# Reading a Helical Interface on a Phosphatase Domain

## The target and its site

What is the target? It is the tyrosine-protein phosphatase domain of serine/threonine/tyrosine-interacting-like protein 2, from mouse. The binder is a 92-residue helical minibinder. Structures here are models, and every verdict on binding comes from computed interface scores, not from experiments.

Target sequence: NEVDEVWPNVFIAEKSVAVNKGRLKRLGITHILNAAHGTGVYTGSEFYTGLEIQYLGVEVDDFPEVDISQHFRKAAEFLDEALLTYRGKVLVSSEMGISRSAVLVVAYLMIFHSMAILEALMTVRRKRAIYPNDGFLKQLRELNEKLME

Starting binder sequence: DVEELEKLVDEIIEEAEGLGAEVFLIVLEYAFEAAKNAVENPDDPIKHEDALVMLDWLSKASNKVKDHPKVMELVKEFMDLVEEIVERLRRR

This is the structural model for those sequences.
Amino acid sequence: NEVDEVWPNVFIAEKSVAVNKGRLKRLGITHILNAAHGTGVYTGSEFYTGLEIQYLGVEVDDFPEVDISQHFRKAAEFLDEALLTYRGKVLVSSEMGISRSAVLVVAYLMIFHSMAILEALMTVRRKRAIYPNDGFLKQLRELNEKLME
Amino acid sequence: DVEELEKLVDEIIEEAEGLGAEVFLIVLEYAFEAAKNAVENPDDPIKHEDALVMLDWLSKASNKVKDHPKVMELVKEFMDLVEEIVERLRRR
Repeated sequence: NEVDEVWPNVFIAEKSVAVNKGRLKRLGITHILNAAHGTGVYTGSEFYTGLEIQYLGVEVDDFPEVDISQHFRKAAEFLDEALLTYRGKVLVSSEMGISRSAVLVVAYLMIFHSMAILEALMTVRRKRAIYPNDGFLKQLRELNEKLME
Repeated sequence: DVEELEKLVDEIIEEAEGLGAEVFLIVLEYAFEAAKNAVENPDDPIKHEDALVMLDWLSKASNKVKDHPKVMELVKEFMDLVEEIVERLRRR
């Protein structure tokens, strides 16, 4: 699917959904986390002017050597605030919605819902066929080790 | 069952040592953990399915060690055992 609800009020989507303002409105999206800001999904807060959407852009390429983990905390806090404080719906997008966006949602589940990496991965995987690149999987494992300390 | 799976994992790790297949070994570890979770929660069909999903992931990750027949033989033994365990759990 182009978009899947992988956690209550959290959606992972490919680029086509993120740029479709009518569809975002019909889904009731209030927050967008762009996991490919400037690196595949060319939007920004100005793109969504008039839709009352809060926006966070994360500028990462989908390569194993890229450090996506530097963004884990900020992305997770954006999701948690959107869901708890704003009682909103968050769309997390990347070009294909299988690696960059998936990793940020998995990290959120690990950080704010105390899931170990396997449980977080399987929680998302049950709803959407994700496959983080090799480097991102290693970075999730490193996060898991830090959280288990 | 879990002890037999663990012995296979240990053998795979030993045979894959030095192949530069770190991610394959990470996926193997999580496939073992998912199988263990299924055994420890025998009435939970979600845990049964998780174990099978991780076998699919392991199969994809094993492409990195495809040229090592001894490792691939052990992976097949591991996957066959996990499938057998899940089948028995589902019939309970």

What does the site offer? The target's helices present greasy residues (Ile117, Leu118, Leu121, Met122, Leu137) among positive ones (Arg125, Arg126, Lys138, Arg141), with Asp134 as an acidic exception. A loop adds Ile130, Tyr131 and Pro132.

How does the starting design meet it? It uses two helices. On helix 2, Glu22 and Glu29 form salt bridges with target Lys138 and Arg141, while Tyr30 and Glu33 lie against Ile117 and Leu118. On helix 3, Asp50 pairs with Arg126, Lys64 pairs with Asp134, and Trp57 covers Leu121, Met122, Tyr131 and Pro132.

## The middle of helix 2

Q: Step 1 is a substitution on binder helix 2, glutamate 33 to asparagine. What happens when this side chain becomes shorter and loses its charge?

A: It is predicted to destabilize the complex by a large margin, so Glu33 stays. Glu33 rests against target Leu118; Asn33 only grazes it. Trp57 picks up target Arg125, which evidently does not compensate. The shorter reach is a likely reason.

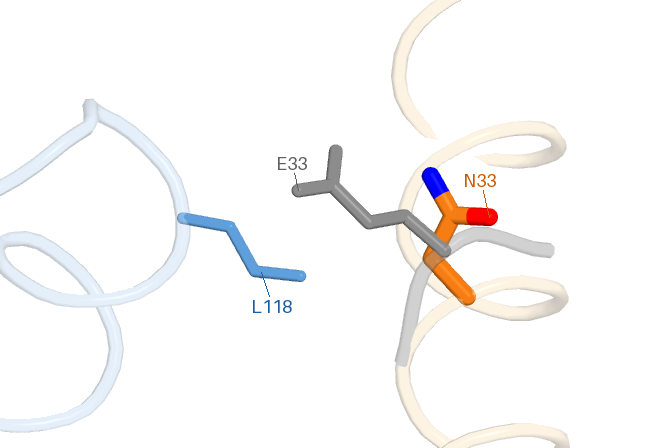
Close-up of glutamate 33 to asparagine, with the old side chain in gray, the new one in orange and target Leu118 in blue. In every panel, a dashed line is a polar contact in that particular model; the text goes by what most predictions agree on, which may be fewer bonds.

Q: Step 2 is valine 27 to isoleucine, also on helix 2. What might one extra carbon do?

A: Predicted binding is far stronger, and Ile27 is carried forward in the current lead. Val27 makes only slight contact with target Leu137; Ile27 touches Leu137 and Tyr131, both lightly, while Trp57 gives up Met122. More greasy surface may help, but these contacts are too modest to explain so large a gain.

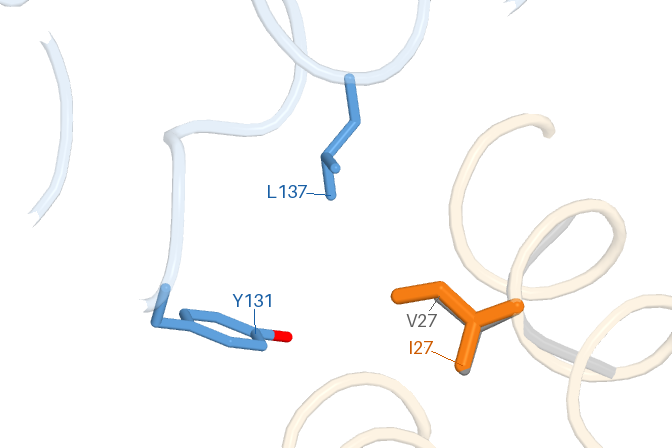
Close-up of valine 27 to isoleucine, with target Tyr131 and Leu137 drawn.

Q: Step 3 returns to position 33, now glutamate to aspartate. If the charge is kept and only length is lost, what follows?

A: The substitution ranks far worse, and the current lead keeps Glu33. Asp33, like Asn33, has only marginal contact with target Leu118. Since one replacement is charged and the other is not, the shared loss of length looks like the better explanation.

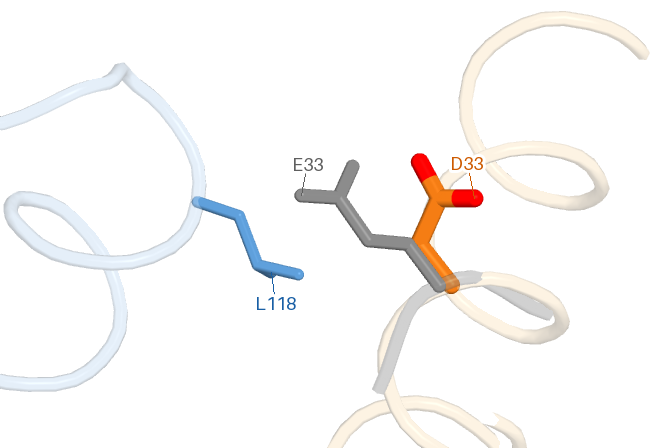
Close-up of glutamate 33 to aspartate, with target Leu118 drawn.

## Along helix 3 and back across

Q: Step 4 is asparagine 63 to glutamine on helix 3. Does a longer amide matter here?

A: The score is essentially unchanged, and Asn63 stays. Neither side chain has a steady contact with the target, so a neutral result is unsurprising.

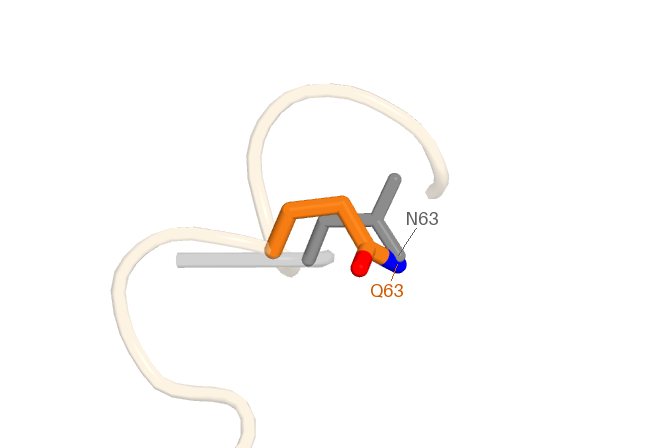
Close-up of asparagine 63 to glutamine, where no target residue is close enough to be drawn.

Q: Step 5 makes three substitutions together: isoleucine 27 to glutamate and glutamate 33 to arginine on helix 2, and lysine 64 to arginine on helix 3. What becomes of the interface?

A: The trio is inferior by the score, and by a wide margin; none of it is kept. The model no longer settles on a trustworthy pose, so the new contacts cannot be read. Before the change, Ile27 lightly touches target Tyr131 and Leu137, Glu33 covers Leu118, and Lys64 pairs with Asp134. A charge placed at greasy position 27 may contribute, but the three effects cannot be separated.

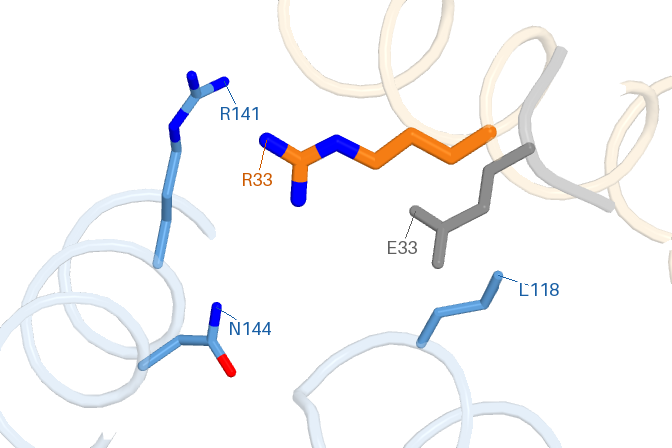
Close-up of glutamate 33 to arginine, with target Leu118, Arg141 and Asn144 drawn.

Q: Step 6 is isoleucine 46 to glutamate, near the start of helix 3. Is a greasy or an acidic side chain the better neighbor for this part of the target?

A: The acidic one is expected to enhance affinity, and Glu46 joins Ile27 in the current lead. Ile46 lies against target Arg126; Glu46 keeps that contact and adds a salt bridge. Opposite charges meeting is the probable source of the gain.

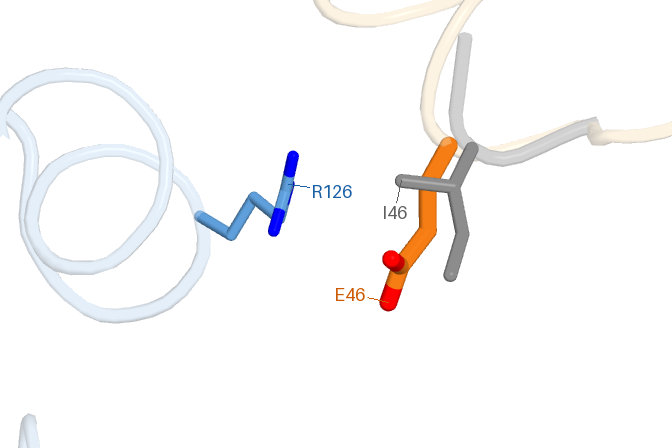
Close-up of isoleucine 46 to glutamate, with target Arg126 drawn.

## Helix 1 and the charged rim

Q: Step 7 is lysine 7 to arginine on helix 1. What does exchanging one positive residue for another do?

A: Almost nothing: predicted affinity holds level, and Lys7 stays. Neither residue steadily contacts the target, so the substitution has little to act on.

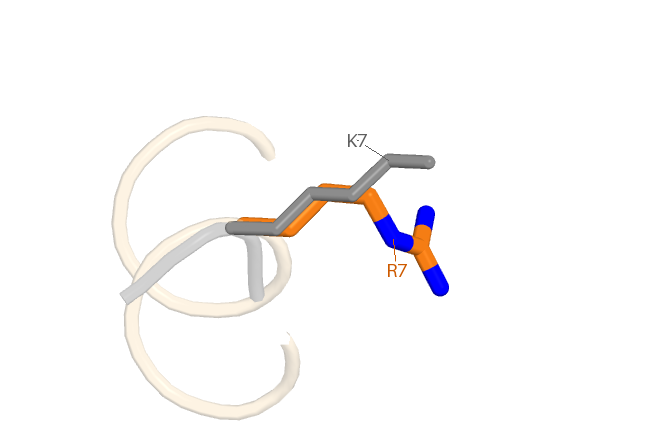
Close-up of lysine 7 to arginine, where no target residue is close enough to be drawn.

Q: Step 8 combines glutamate 22 to glutamine on helix 2 with glutamate 46 to aspartate and alanine 61 to glutamate on helix 3. How does the rim respond?

A: The combination is predicted to destabilize the complex strongly, and the current lead is unchanged. Glu22 and Glu46 lose their salt bridges with target Lys138 and Arg126, and their replacements barely reach those residues. Ala61, which lightly touches Tyr131, becomes a glutamate close to the like-charged Asp134. Weaker charge pairing is a plausible cause, though no single substitution can be blamed. Trp57 gains Arg125 here, as it does with Asn33, again without rescue.

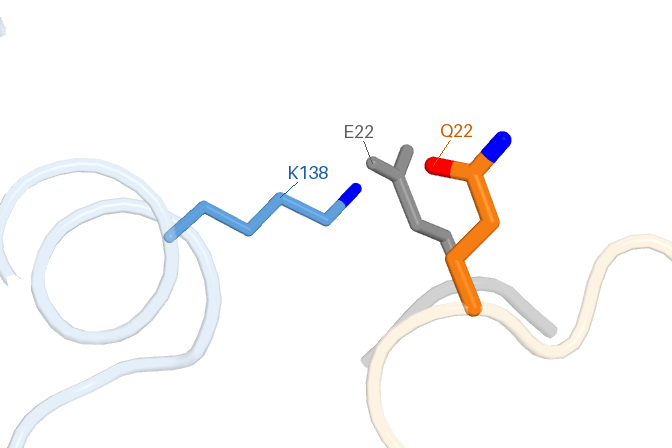
Close-up of glutamate 22 to glutamine, with target Lys138 drawn.

Q: Step 9 tests position 22 alone, glutamate to aspartate. Can a shorter acid do the same job?

A: By the score it can: the two rank about equal, and Glu22 is retained. Asp22 keeps both the packing and the salt bridge with target Lys138. The preserved charge pair probably accounts for the tie.

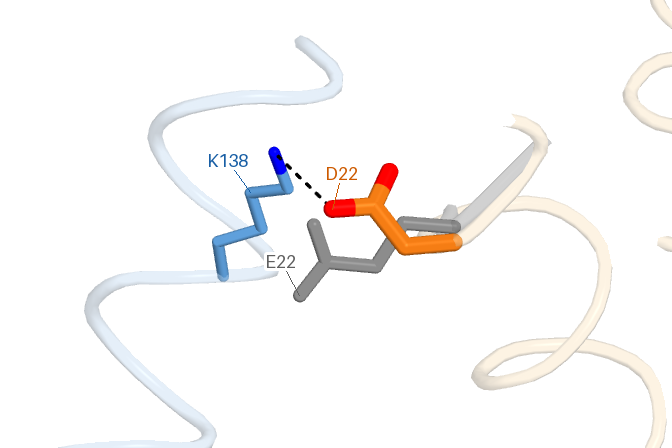
Close-up of glutamate 22 to aspartate, with target Lys138 drawn.

## Around the loop and Arg126

Q: Step 10 is lysine 60 to tryptophan on helix 3. Does a large aromatic suit a spot facing the target's loop?

A: The substitution is expected to reduce affinity severely, so Lys60 remains. Yet Trp60 still lies against target Tyr131, Tyr30 gains Leu121, Trp57 gains Arg125, and Lys47 no longer sits near like-charged Arg126. The contacts do not explain this result; a poor fit for the bulk is only a guess.

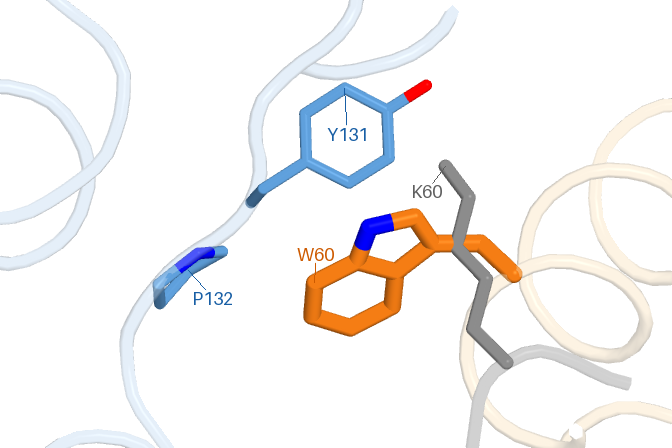
Close-up of lysine 60 to tryptophan, with target Tyr131 and Pro132 drawn.

Q: Step 11 is glutamate 46 to glycine. What is left when the side chain is removed?

A: Predicted binding is weaker, and Glu46 stays in the current lead. Gly46 barely meets target Arg126 and cannot form the salt bridge, while Ile26 on helix 2 loses Arg141. The missing charge pair is the simplest reading.

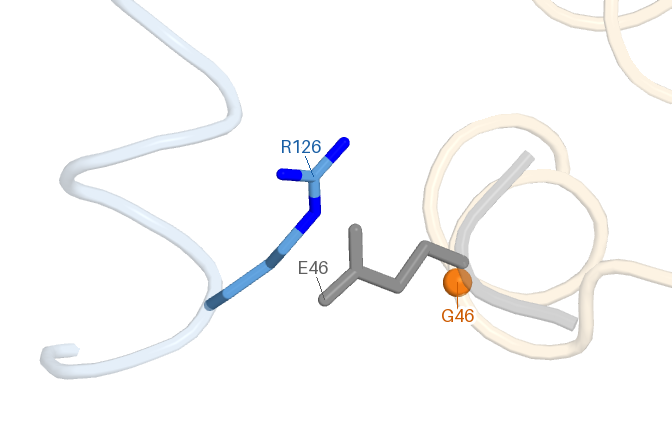
Close-up of glutamate 46 to glycine, with target Arg126 drawn.

## Both helices at once

Q: Step 12 joins tyrosine 30 to isoleucine on helix 2 with lysine 60 to methionine and lysine 64 to tyrosine on helix 3. Can greasier and aromatic side chains take over?

A: Together they rank far worse, and none is carried forward. Ile30 moves from target Ile117 to Leu118, and Met60 keeps Tyr131. Tyr64 trades the salt bridge with Asp134 for a hydrogen bond and packing. Ile26 gains Lys138 and Ala34 gains Leu118, but Val53 loses Arg125 and Met54 loses Met122. The lost charge at position 64 may matter; the trio does not isolate it.

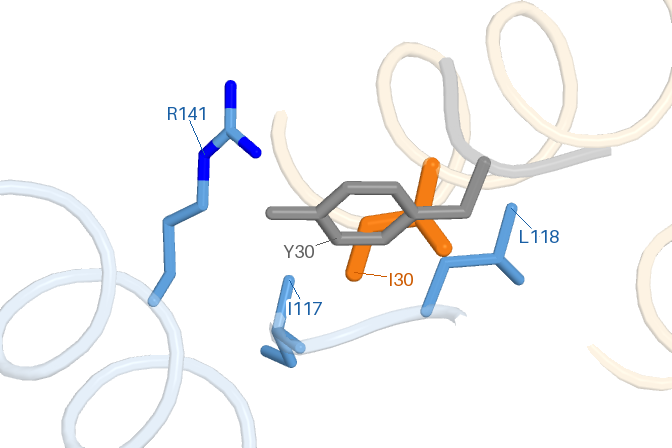
Close-up of tyrosine 30 to isoleucine, with target Ile117, Leu118 and Arg141 drawn.

Q: Step 13 groups glutamate 22 to glycine on helix 2 with aspartate 50 to glutamate and methionine 54 to valine on helix 3. Does the interface tolerate all three?

A: It is predicted not to: the group is far inferior by the score, and the current lead stands. No reliable pose emerges, so what replaces the old contacts is unknown. Those were salt bridges from Glu22 to target Lys138 and from Asp50 to Arg126, plus Met54 against Leu118 and Met122. Gly22 certainly removes one charge, but its share of the loss is unresolved.

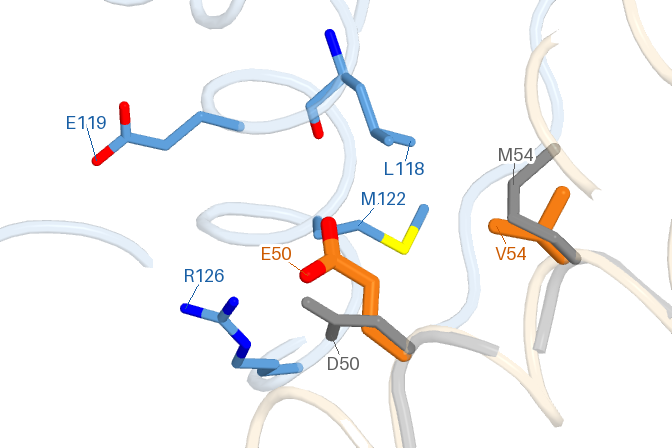
Close-up of aspartate 50 to glutamate and methionine 54 to valine, laid onto the earlier design's pose, with target Leu118, Glu119, Met122 and Arg126 drawn.

Q: Step 14 is valine 53 to leucine, in the middle of helix 3. Is a slightly larger greasy residue welcome?

A: It is predicted to destabilize the complex markedly, and Val53 stays. Val53 packs against target Met122 and Arg125; Leu53 leaves Met122 and lies on Arg125 and Arg126. Asp56 even gains a salt bridge with Arg125. Losing the greasy contact with Met122 may outweigh that gain.

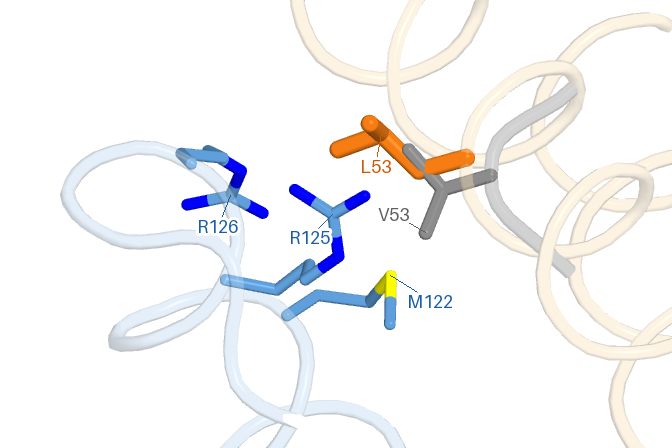
Close-up of valine 53 to leucine, with target Met122, Arg125 and Arg126 drawn.

## The outer and central turns of helix 2

Q: Step 15 is glutamate 22 to tryptophan. Can aromatic bulk stand in for charge?

A: Not according to the score, which places it far below the current lead; Glu22 stays. Trp22 still packs on target Lys138 but has no salt bridge. Because Asp22 keeps that bridge and ranks level, charge seems to matter more than coverage.

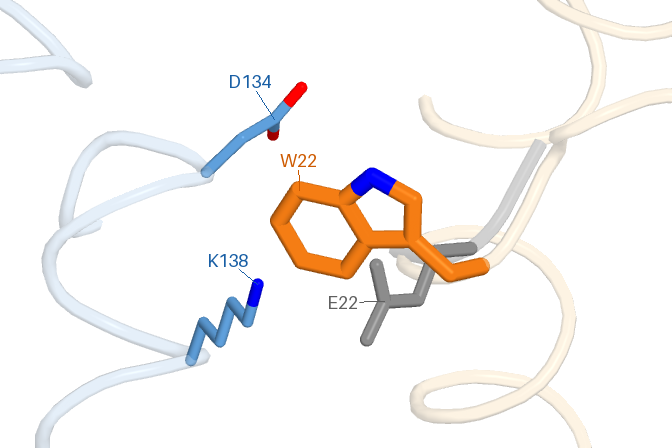
Close-up of glutamate 22 to tryptophan, with target Asp134 and Lys138 drawn.

Q: Step 16 brings together tyrosine 30 to leucine on helix 2 with leucine 55 to isoleucine and lysine 60 to arginine on helix 3. What do these three do as a set?

A: The set is superior by the score, and all three enter the current lead. Leu30 moves from target Ile117 to Leu118, Arg60 stays on Tyr131, and position 55 has no steady contact before or after. Ile26 gains Lys138 and Ala34 gains Leu118. The same two gains accompany the failed trio with Ile30, so they cannot guarantee success. Keeping positive charge at positions 60 and 64 may help, but no substitution earns the credit alone.

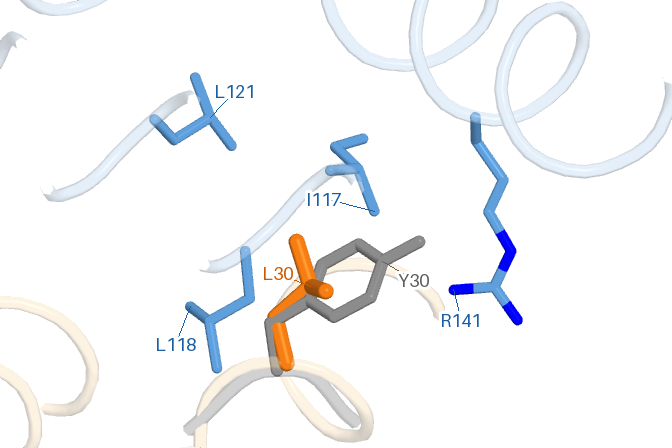
Close-up of tyrosine 30 to leucine, with target Ile117, Leu118, Leu121 and Arg141 drawn.

The overall best design therefore carries Ile27, Leu30, Glu46, Ile55 and Arg60, and is predicted to bind far more strongly than the start.

Final binder sequence: DVEELEKLVDEIIEEAEGLGAEVFLIILELAFEAAKNAVENPDDPEKHEDALVMIDWLSRASNKVKDHPKVMELVKEFMDLVEEIVERLRRR

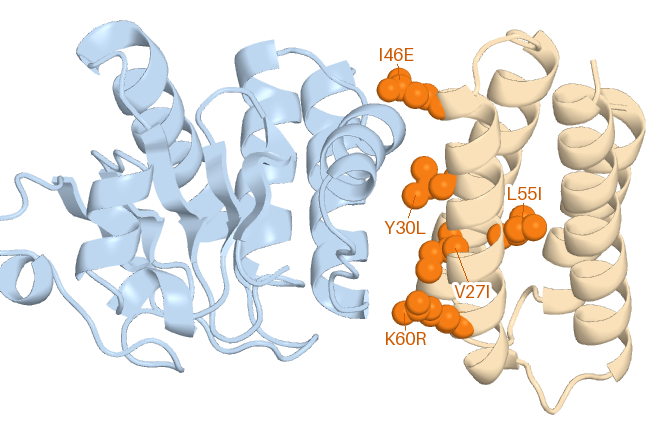
The whole final complex, with the target in pale blue, the binder in pale orange and the side chains that differ from the start as orange spheres.

## What this target wants from a binder

Which positions carry the interface? The predictions favor acids facing the target's positive residues. Position 22 wants glutamate or aspartate for Lys138; tryptophan fails alone, and glutamine and glycine fail only in company. Position 46 favors glutamate for Arg126 over isoleucine or glycine. Glu29 and Asp50 pair with Arg141 and Arg126 in the final model, but neither is tested alone.

What of the greasy center? Position 27 favors isoleucine over valine, and position 53 favors valine over leucine, so added bulk must be judged site by site. Glu33 is best left at full length against Leu118. Trp57, never substituted, spans Leu121, Ile130, Tyr131, Pro132 and Leu137. Leucine 30 and arginine 60 belong to a successful set, so their separate worth is open.

What should be avoided? The predictions disfavor shortening position 33 and placing tryptophan at 60. Keeping Lys64 opposite Asp134 is prudent, as is keeping new acids away from Asp134, though both cautions rest on combined substitutions. Positions 7 and 63, away from the contacts, show little effect in the conservative swaps tried.